Designing a minibinder against a Nocardiaceae transcriptional regulator

The target is the effector-binding domain of a transcriptional regulator from Nocardiaceae.

Target sequence: MTDYEVSVKSVPTVRVAELTGTAEAMDPSSIGPVVQGLYDQLSAGLGRAGLVPTGPAIAYYEDADDGAKTVVHAALPVETDLSDEYDFTVTDLPAEPQMATLLHTGSMDNCLPAYQALDHWIKQGGYRAAGPSREVTLAFTGDVDGWVTELQQPIEKV

Starting binder sequence: SEREREAREYVKRLLRLIAEGNEEEAIELLKYLLEKYGPEEYSPYLSFAMFVFYNRYGFRRLFRR

Structure prediction before any mutation:
Amino acid sequence: MTDYEVSVKSVPTVRVAELTGTAEAMDPSSIGPVVQGLYDQLSAGLGRAGLVPTGPAIAYYEDADDGAKTVVHAALPVETDLSDEYDFTVTDLPAEPQMATLLHTGSMDNCLPAYQALDHWIKQGGYRAAGPSREVTLAFTGDVDGWVTELQQPIEKV
Amino acid sequence: SEREREAREYVKRLLRLIAEGNEEEAIELLKYLLEKYGPEEYSPYLSFAMFVFYNRYGFRRLFRR
Repeated sequence: MTDYEVSVKSVPTVRVAELTGTAEAMDPSSIGPVVQGLYDQLSAGLGRAGLVPTGPAIAYYEDADDGAKTVVHAALPVETDLSDEYDFTVTDLPAEPQMATLLHTGSMDNCLPAYQALDHWIKQGGYRAAGPSREVTLAFTGDVDGWVTELQQPIEKV
Repeated sequence: SEREREAREYVKRLLRLIAEGNEEEAIELLKYLLEKYGPEEYSPYLSFAMFVFYNRYGFRRLFRR
């Protein structure tokens, strides 16, 4: 249960280009196709706008209003003004004073143990979740075993 | 850095090819980038190029055969 290494860091406000969609559930098989489609659309939209990302991709998730589905946000950091006039939205993700972070290597289909380890660490440390978690793609290669995703959970002391 | 500036220009070019629907040219550019930068798994711009390509085309067109 302690094979993962959790770190806490602060994260500044980050301006992103983003698109949203809905997945039928909070699991990799439901979320994956939605995320892939959103990033396909977002990448084409950035190309049309003449923009280039300034940092790694950030995906984040929320429960939908119906309590069953998942709202999926696919985001890419950008340097441009806030706007709703593109084929995507430019908005700011909030600064977070305390992010509990953990590195997951490999396919996101296998990420449940990483989330469980992060949740256990948060609870054991007397923290609680303080906002939507983020998945930050740090390395993405042709070999799935070389994929690295940072799981980020805003936290606060109970 | 000069390497970072170079990589950003290639990524911008890749994104334009994707937006224009120029699949074959996007595939060829990515293959060129993989050869140019070698097996640098931690290069942020190479990783991003792979990420964009994967979400648009999957890896079948790049690594098939």

Nothing here was measured in the laboratory: all structures and effects on binding are computed predictions.

What happens when the binder's Asn55, in helix 3, is changed to Arg? The substitution is predicted to be damaging, so the starting sequence remains the working design, the one each step builds on and is compared with. Asn55 rests against the target's Gln36 and Tyr39. A long, charged side chain may not fit there, but the variant cannot be placed reliably on the target, leaving the cause uncertain.

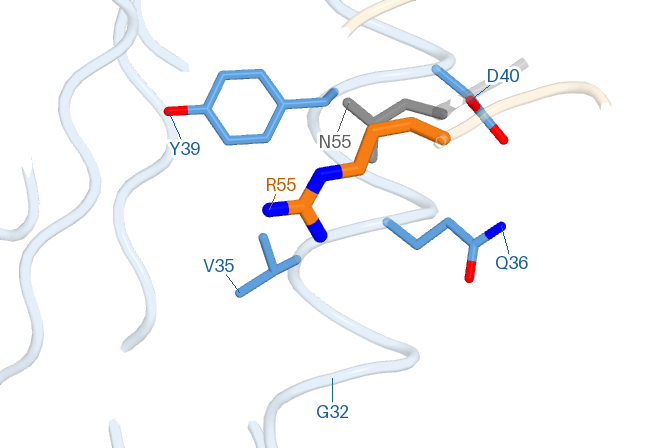
Asn55 to Arg near target Gln36, Tyr39 and Asp40, with the old side chain in gray, the new one in orange and target residues in blue. In every panel, a dashed line is a polar contact in that particular model; the text goes by what most predictions agree on, which may be fewer bonds.

What comes of combining Lys12 to Arg in helix 1 with Tyr45 to Phe and Phe48 to Ile in helix 3? This step is predicted to be strongly advantageous, and all three substitutions enter the working design. Lys12 only grazed the target, whereas Arg12 hydrogen-bonds to the backbone of target Gly50 and lies against target Val52. Ile48 keeps the contact with target Pro53 and trades target Leu76 for Gly55, while Phe45 just brushes that proline.

Elsewhere, binder Leu15 gains contact with target Pro53, binder Ile18 with target Ser43, and binder Tyr42 forms a hydrogen bond to the backbone of target Leu138. The smaller Ile48 may let the helices settle closer, although no substitution can be credited individually.

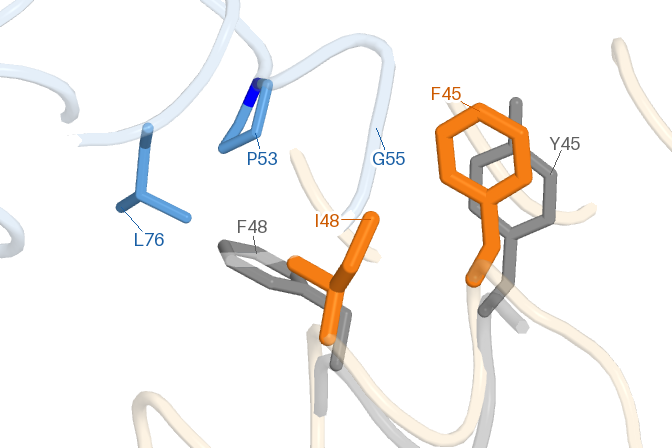
Phe48 to Ile and Tyr45 to Phe, with target Pro53, Gly55 and Leu76.

How does the binder fare with Arg12 to Pro, Ala19 to Leu and Ser47 to Asn? The set is predicted to be severely damaging and is dropped. Pro12 gives up the arginine's contacts and may distort helix 1. Leu19 meets the target's Ser43, Leu46 and Val52 in place of its Ala44, Gly47 and Arg48, and binder Arg8 and Val11 leave target Val52, suggesting that the helix has shifted. Asn47 keeps the serine's contacts.

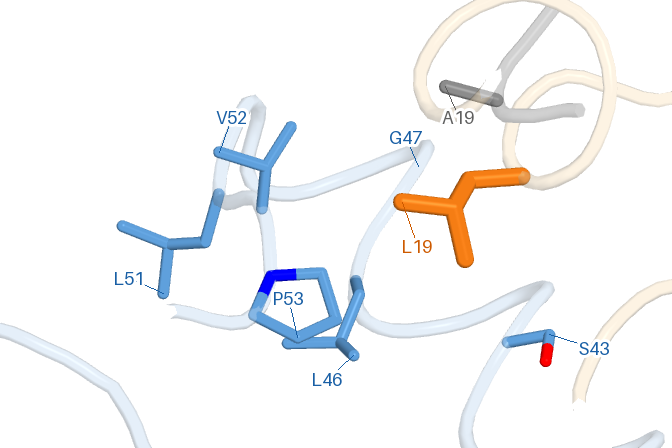
Ala19 to Leu near target Ser43, Leu46 and Val52, with the old binder overlaid on the new pose.

What about Tyr42 to Arg, Ile48 to Met and Phe51 to Val? Together they are predicted to be highly damaging. In the working design, Phe51 reaches from helix 3 to the target's Tyr39, Ala57, Thr137 and Phe140, a space that valine is probably too short to fill. The variant has no dependable placement, however, and the other changes may matter too.

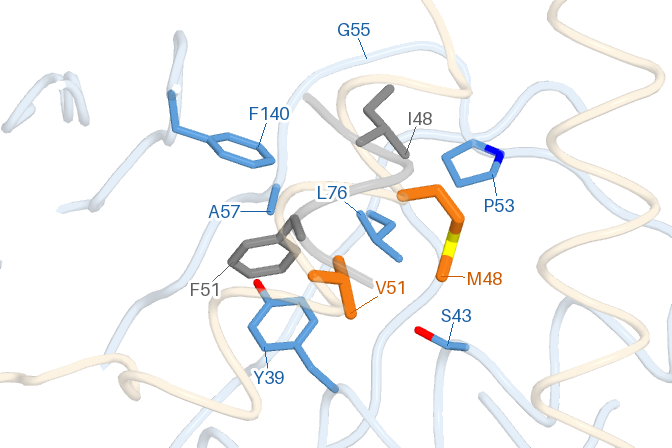
Phe51 to Val and Ile48 to Met, with target Tyr39, Pro53, Ala57 and Phe140.

What does Arg56 to Tyr do on its own? This helix 3 substitution is predicted to be very damaging. Arg56 forms a salt bridge with target Asp40. Tyr56 still touches that aspartate and makes a backbone hydrogen bond to it, but cannot complement its negative charge. That loss is a likely cause, though contacts with target Leu138, Ala139 and Phe140 also slip elsewhere.

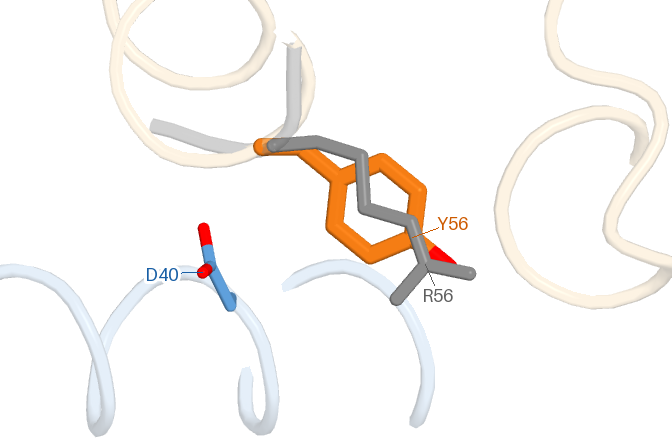
Arg56 to Tyr beside target Asp40.

How do Tyr42 to Phe, Met50 to Val and Tyr54 to Trp work together? They are predicted to be damaging. Without its hydroxyl, the loop residue at binder position 42 loses its hydrogen bonds to the backbone of target Leu138 and Ala139. Val50 still meets target Phe140 and Thr141, and Trp54 keeps target Phe140 and Trp147 while adding Gln36. The hydroxyl is the most visible loss, but this step does not isolate it.

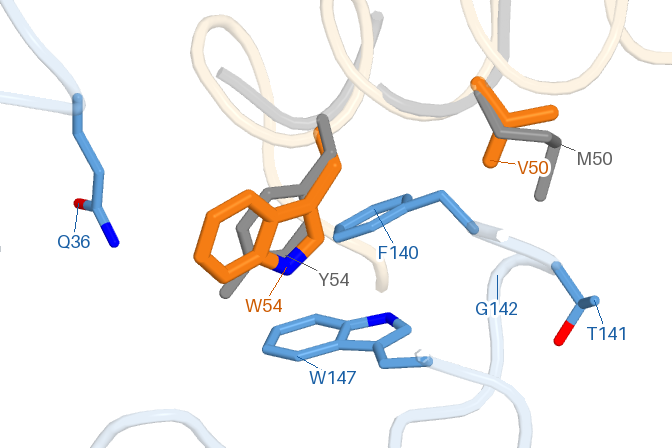
Tyr54 to Trp and Met50 to Val, with target Gln36, Phe140, Thr141 and Trp147.

And if the only change is Tyr42 to Met? That is also predicted to be damaging. Methionine touches target Thr141 but makes none of the tyrosine's hydrogen bonds, and binder Tyr54, Phe59 and Phe63 lose contacts along the same target loop. In this working design, Tyr42 may help keep the binder aligned with that loop.

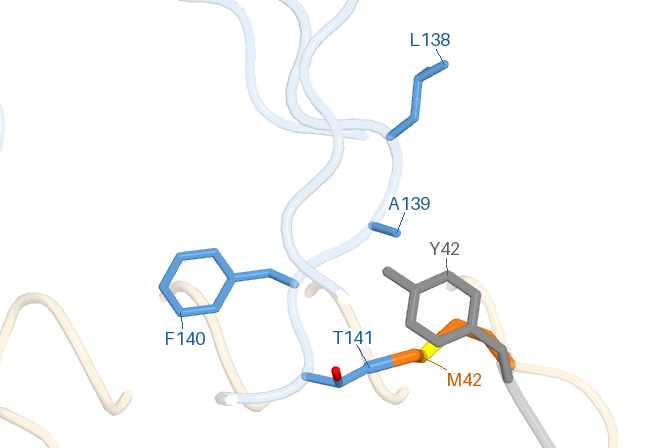
Tyr42 to Met beside target Leu138 through Thr141.

What follows from Ala19 to Glu in helix 1? The change is predicted to be severely damaging. Glu19 keeps the contacts with target Ala44, Gly47 and Arg48 and even forms a salt bridge with that arginine. Yet binder Ile18 leaves target Ser43 and Ala44, and binder Tyr42 loses its bond to target Leu138. The larger side chain may push the helices apart, costing more than the charge pair repays.

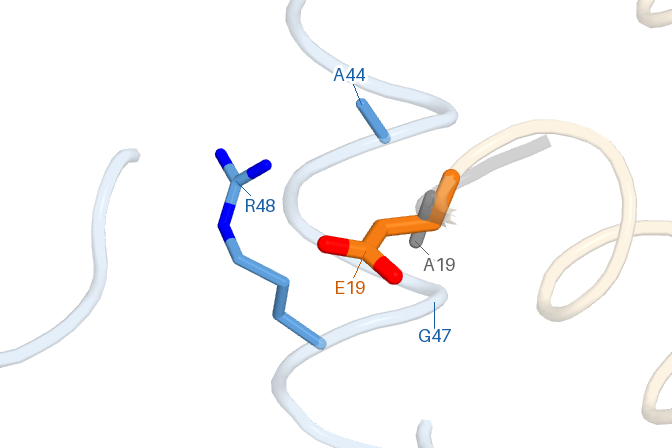
Ala19 to Glu facing target Ala44, Gly47 and Arg48.

How does Ala19 to Gly compare with the working design? It is predicted to be damaging. Without a methyl group, the residue only skims target Ala44 and Arg48, and binder Arg8 and Tyr42 lose contacts. Glycine also tends to loosen helices. Alanine seems to offer enough bulk to touch the target helix without crowding it.

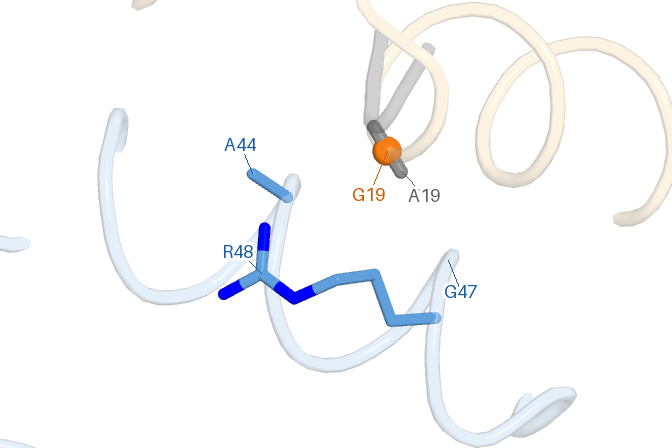
Ala19 to Gly facing target Ala44, Gly47 and Arg48.

What is the effect of Ser47 to Asp, Phe51 to Leu and Tyr54 to Phe, all in helix 3? The combination is predicted to be highly damaging. Asp47 loses the hydrogen bond to the backbone of target Phe140, while Leu51 and Phe54 retain only that phenylalanine among their partners. Binder Leu15 and Ile18 lose contacts too, so thinner packing across the interface is a plausible cause.

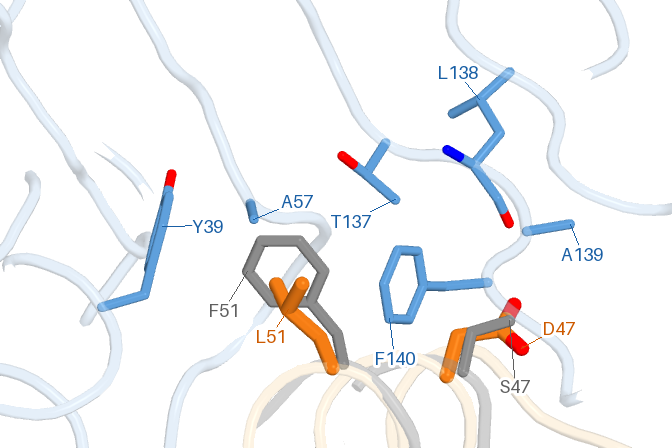
Phe51 to Leu and Ser47 to Asp, with target Tyr39, Ala57, Ala139 and Phe140.

Where does Ser47 to Val lead? It is predicted to be advantageous and joins the working design. Val47 stays against target Ala139 but gives up the hydrogen bond to target Phe140, while binder Tyr42 loses its bond to target Leu138 and its packing against target Ala139. These losses do not explain a gain. Perhaps a small nonpolar side chain suits the alanine's methyl group better, and the hydrogen bonds were dispensable.

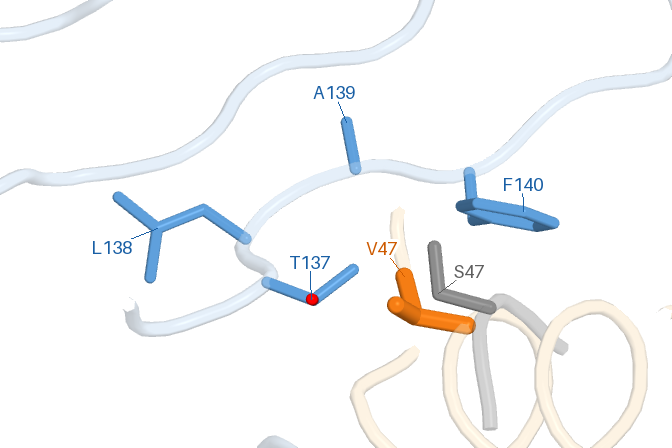
Ser47 to Val beside target Thr137 through Phe140.

What happens with Pro39 to Gly in a binder loop? It is predicted to be tolerated, making essentially no difference, and is not carried forward. Neither residue has a lasting contact with the target. Binder Leu15 loses touch with target Pro53, which suggests that this contact matters little by itself.

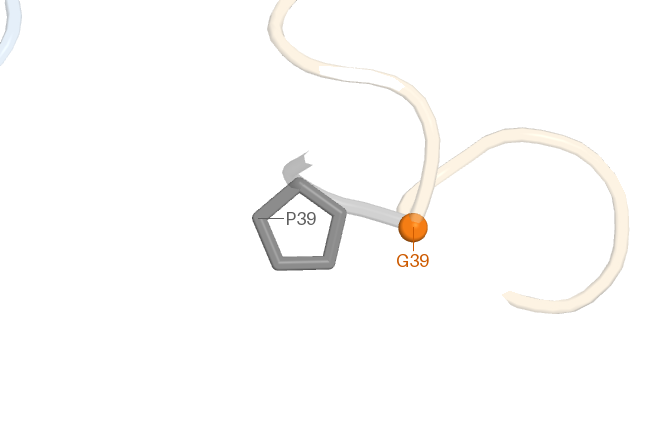
Pro39 to Gly, with no target residue near enough to draw.

How about Ala49 to Val, Phe63 to Arg and Arg64 to Ala? This step is predicted to be very damaging. Of the original residues, only Phe63, in the binder's tail, holds a contact, with target Gly142, and arginine loses it. Binder Phe59 also leaves target Thr141. The tail may need its aromatic ring, though Val49 or Ala64 could affect the binder's own fold.

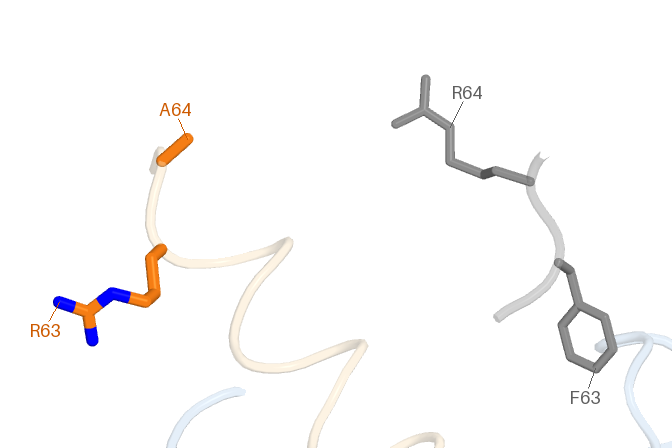
Phe63 to Arg and Arg64 to Ala, with the old binder overlaid on the new pose and no target residue near enough to draw.

What do Arg12 to Trp, Ala19 to Ser and Phe51 to His produce? They are predicted to be severely damaging. No trustworthy arrangement of the complex emerges, so the new contacts are unknown. Serine and histidine bring polarity to positions that were nonpolar, and tryptophan adds bulk beside target Val52; any of these could contribute.

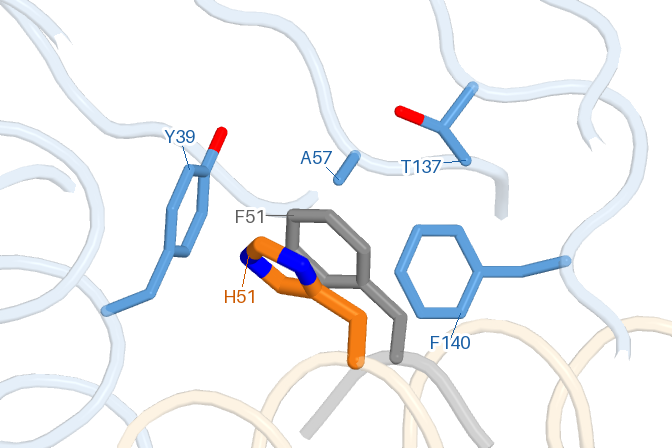
Phe51 to His among target Tyr39, Ala57, Thr137 and Phe140, with the variant overlaid on the earlier design's pose.

How does the binder respond to Met50 to Tyr, Phe51 to Leu and Phe63 to His? The trio is predicted to be highly damaging. Tyr50 preserves the methionine's contacts, but Leu51 again misses target Tyr39, Ala57 and Thr137, and His63 hardly reaches target Gly142. Binder Ile48 also leaves target Gly55. Being hydrophobic may not be enough at binder position 51, although leucine is not tested alone.

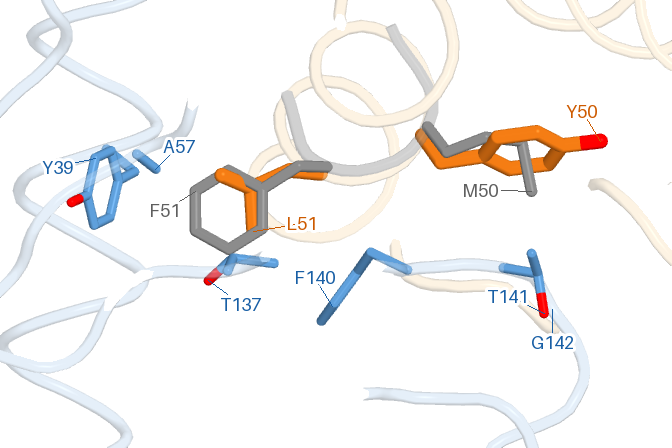
Phe51 to Leu and Met50 to Tyr, with target Tyr39, Ala57, Phe140 and Thr141.

What results from Arg8 to Ile, Ile18 to Asn and Phe59 to Gln? These are predicted to be very damaging. In helix 1, Ile8 only grazes target Val52, and Asn18 only grazes target Ser43 and Ala44. In the tail, Gln59 hydrogen-bonds to the backbone of target Gly142 but gives up the ring's packing across target Phe140, Thr141 and Gly142. The new bond apparently cannot make up for so much lost packing.

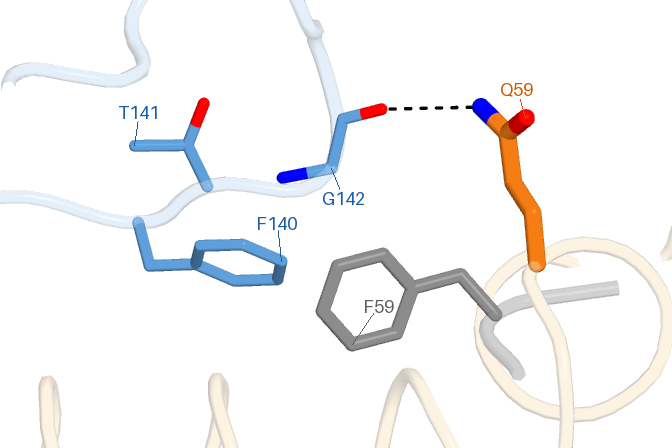
Phe59 to Gln beside target Phe140, Thr141 and Gly142.

What if the binder takes Glu23 to Lys, Phe51 to Ile and Val52 to Ala? The step is predicted to be severely damaging. Position 23, in helix 2, has no stable target contact either way. Ile51 keeps target Thr137 and Phe140 but loses target Tyr39 and Ala57, Ala52 scarcely reaches target Ser43, and binder Ile18 leaves target Ser43 and Ala44. The smaller side chains probably leave gaps along the target helix.

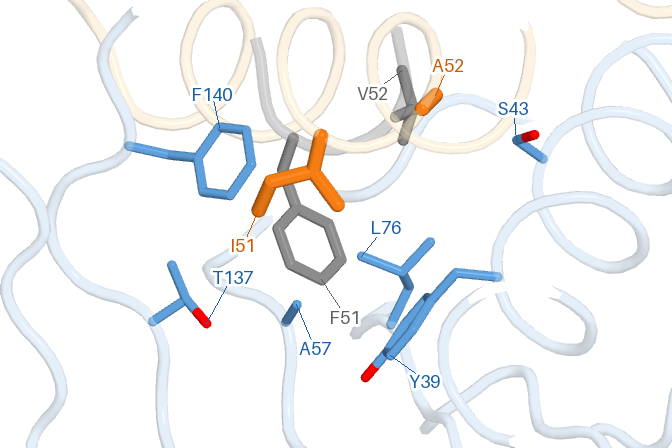
Phe51 to Ile and Val52 to Ala, with target Tyr39, Ser43, Ala57 and Phe140.

What does Arg56 to Pro bring about? It is predicted to be highly damaging. The salt bridge with target Asp40 disappears, and Pro56 instead lies against target Phe140 and Trp147, contacts that binder Phe51 and Tyr54 respectively lose. Proline probably disturbs helix 3 and, like tyrosine earlier, offers the aspartate no positive charge.

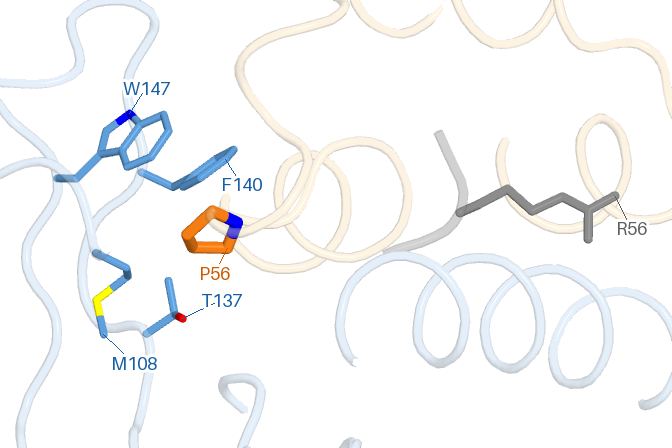
Arg56 to Pro near target Phe140 and Trp147, with the old binder overlaid on the new pose.

How do Ala19 to Trp, Ile48 to Trp and Tyr54 to Ile turn out? They are predicted to be very damaging. The variant's position on the target is too uncertain to read contacts from. The large rings may crowd places where the binder approaches target Gly47 and Gly55, while isoleucine removes an aromatic partner of target Phe140 and Trp147.

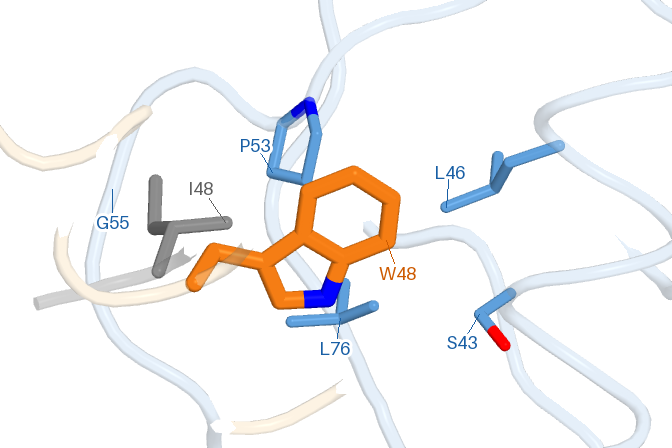
Ile48 to Trp, with target Leu46, Pro53, Gly55 and Leu76.

The best design overall carries Lys12 to Arg, Tyr45 to Phe, Ser47 to Val and Phe48 to Ile. Together they are predicted to be strongly advantageous over the start, and the interface is modelled with confidence.

Final binder sequence: SEREREAREYVRRLLRLIAEGNEEEAIELLKYLLEKYGPEEYSPFLVIAMFVFYNRYGFRRLFRR

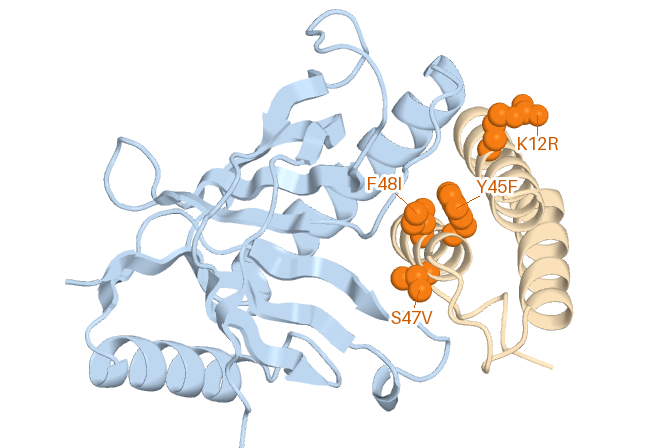
The whole final complex, with the target in pale blue, the binder in pale orange and side chains that differ from the start as orange spheres.

The predictions favor a largely nonpolar interface carried by binder helices 1 and 3 and the tail. In helix 3, they favor Phe51 spanning the target's Tyr39, Ala57, Thr137 and Phe140; every variant replacing it fares far worse, though always with other substitutions present. Around it they favor compact nonpolar side chains, with Val47 against target Ala139, Ile48 against target Pro53 and Gly55, and binder Val52 against target Ser43. Binder Met50 and the aromatic Tyr54, Phe59 and Phe63 cover the target loop from Phe140 to Trp147. The preferred polar residues are binder Asn55, beside target Gln36 and Tyr39, and a positive Arg56 opposite target Asp40.

In helix 1, the predictions favor Arg8, Val11 and Arg12 around target Val52, hydrophobic Leu15 and Ile18 along the target helix, and alanine at position 19. They argue against enlarging or removing that alanine's methyl group, putting proline in the contacting helices, placing arginine at binder position 55, removing the charge at 56, or exchanging the interface's phenylalanines at 51, 59 and 63 for smaller or polar side chains. An added hydrogen bond or salt bridge is not expected to help here when it comes at the cost of close packing.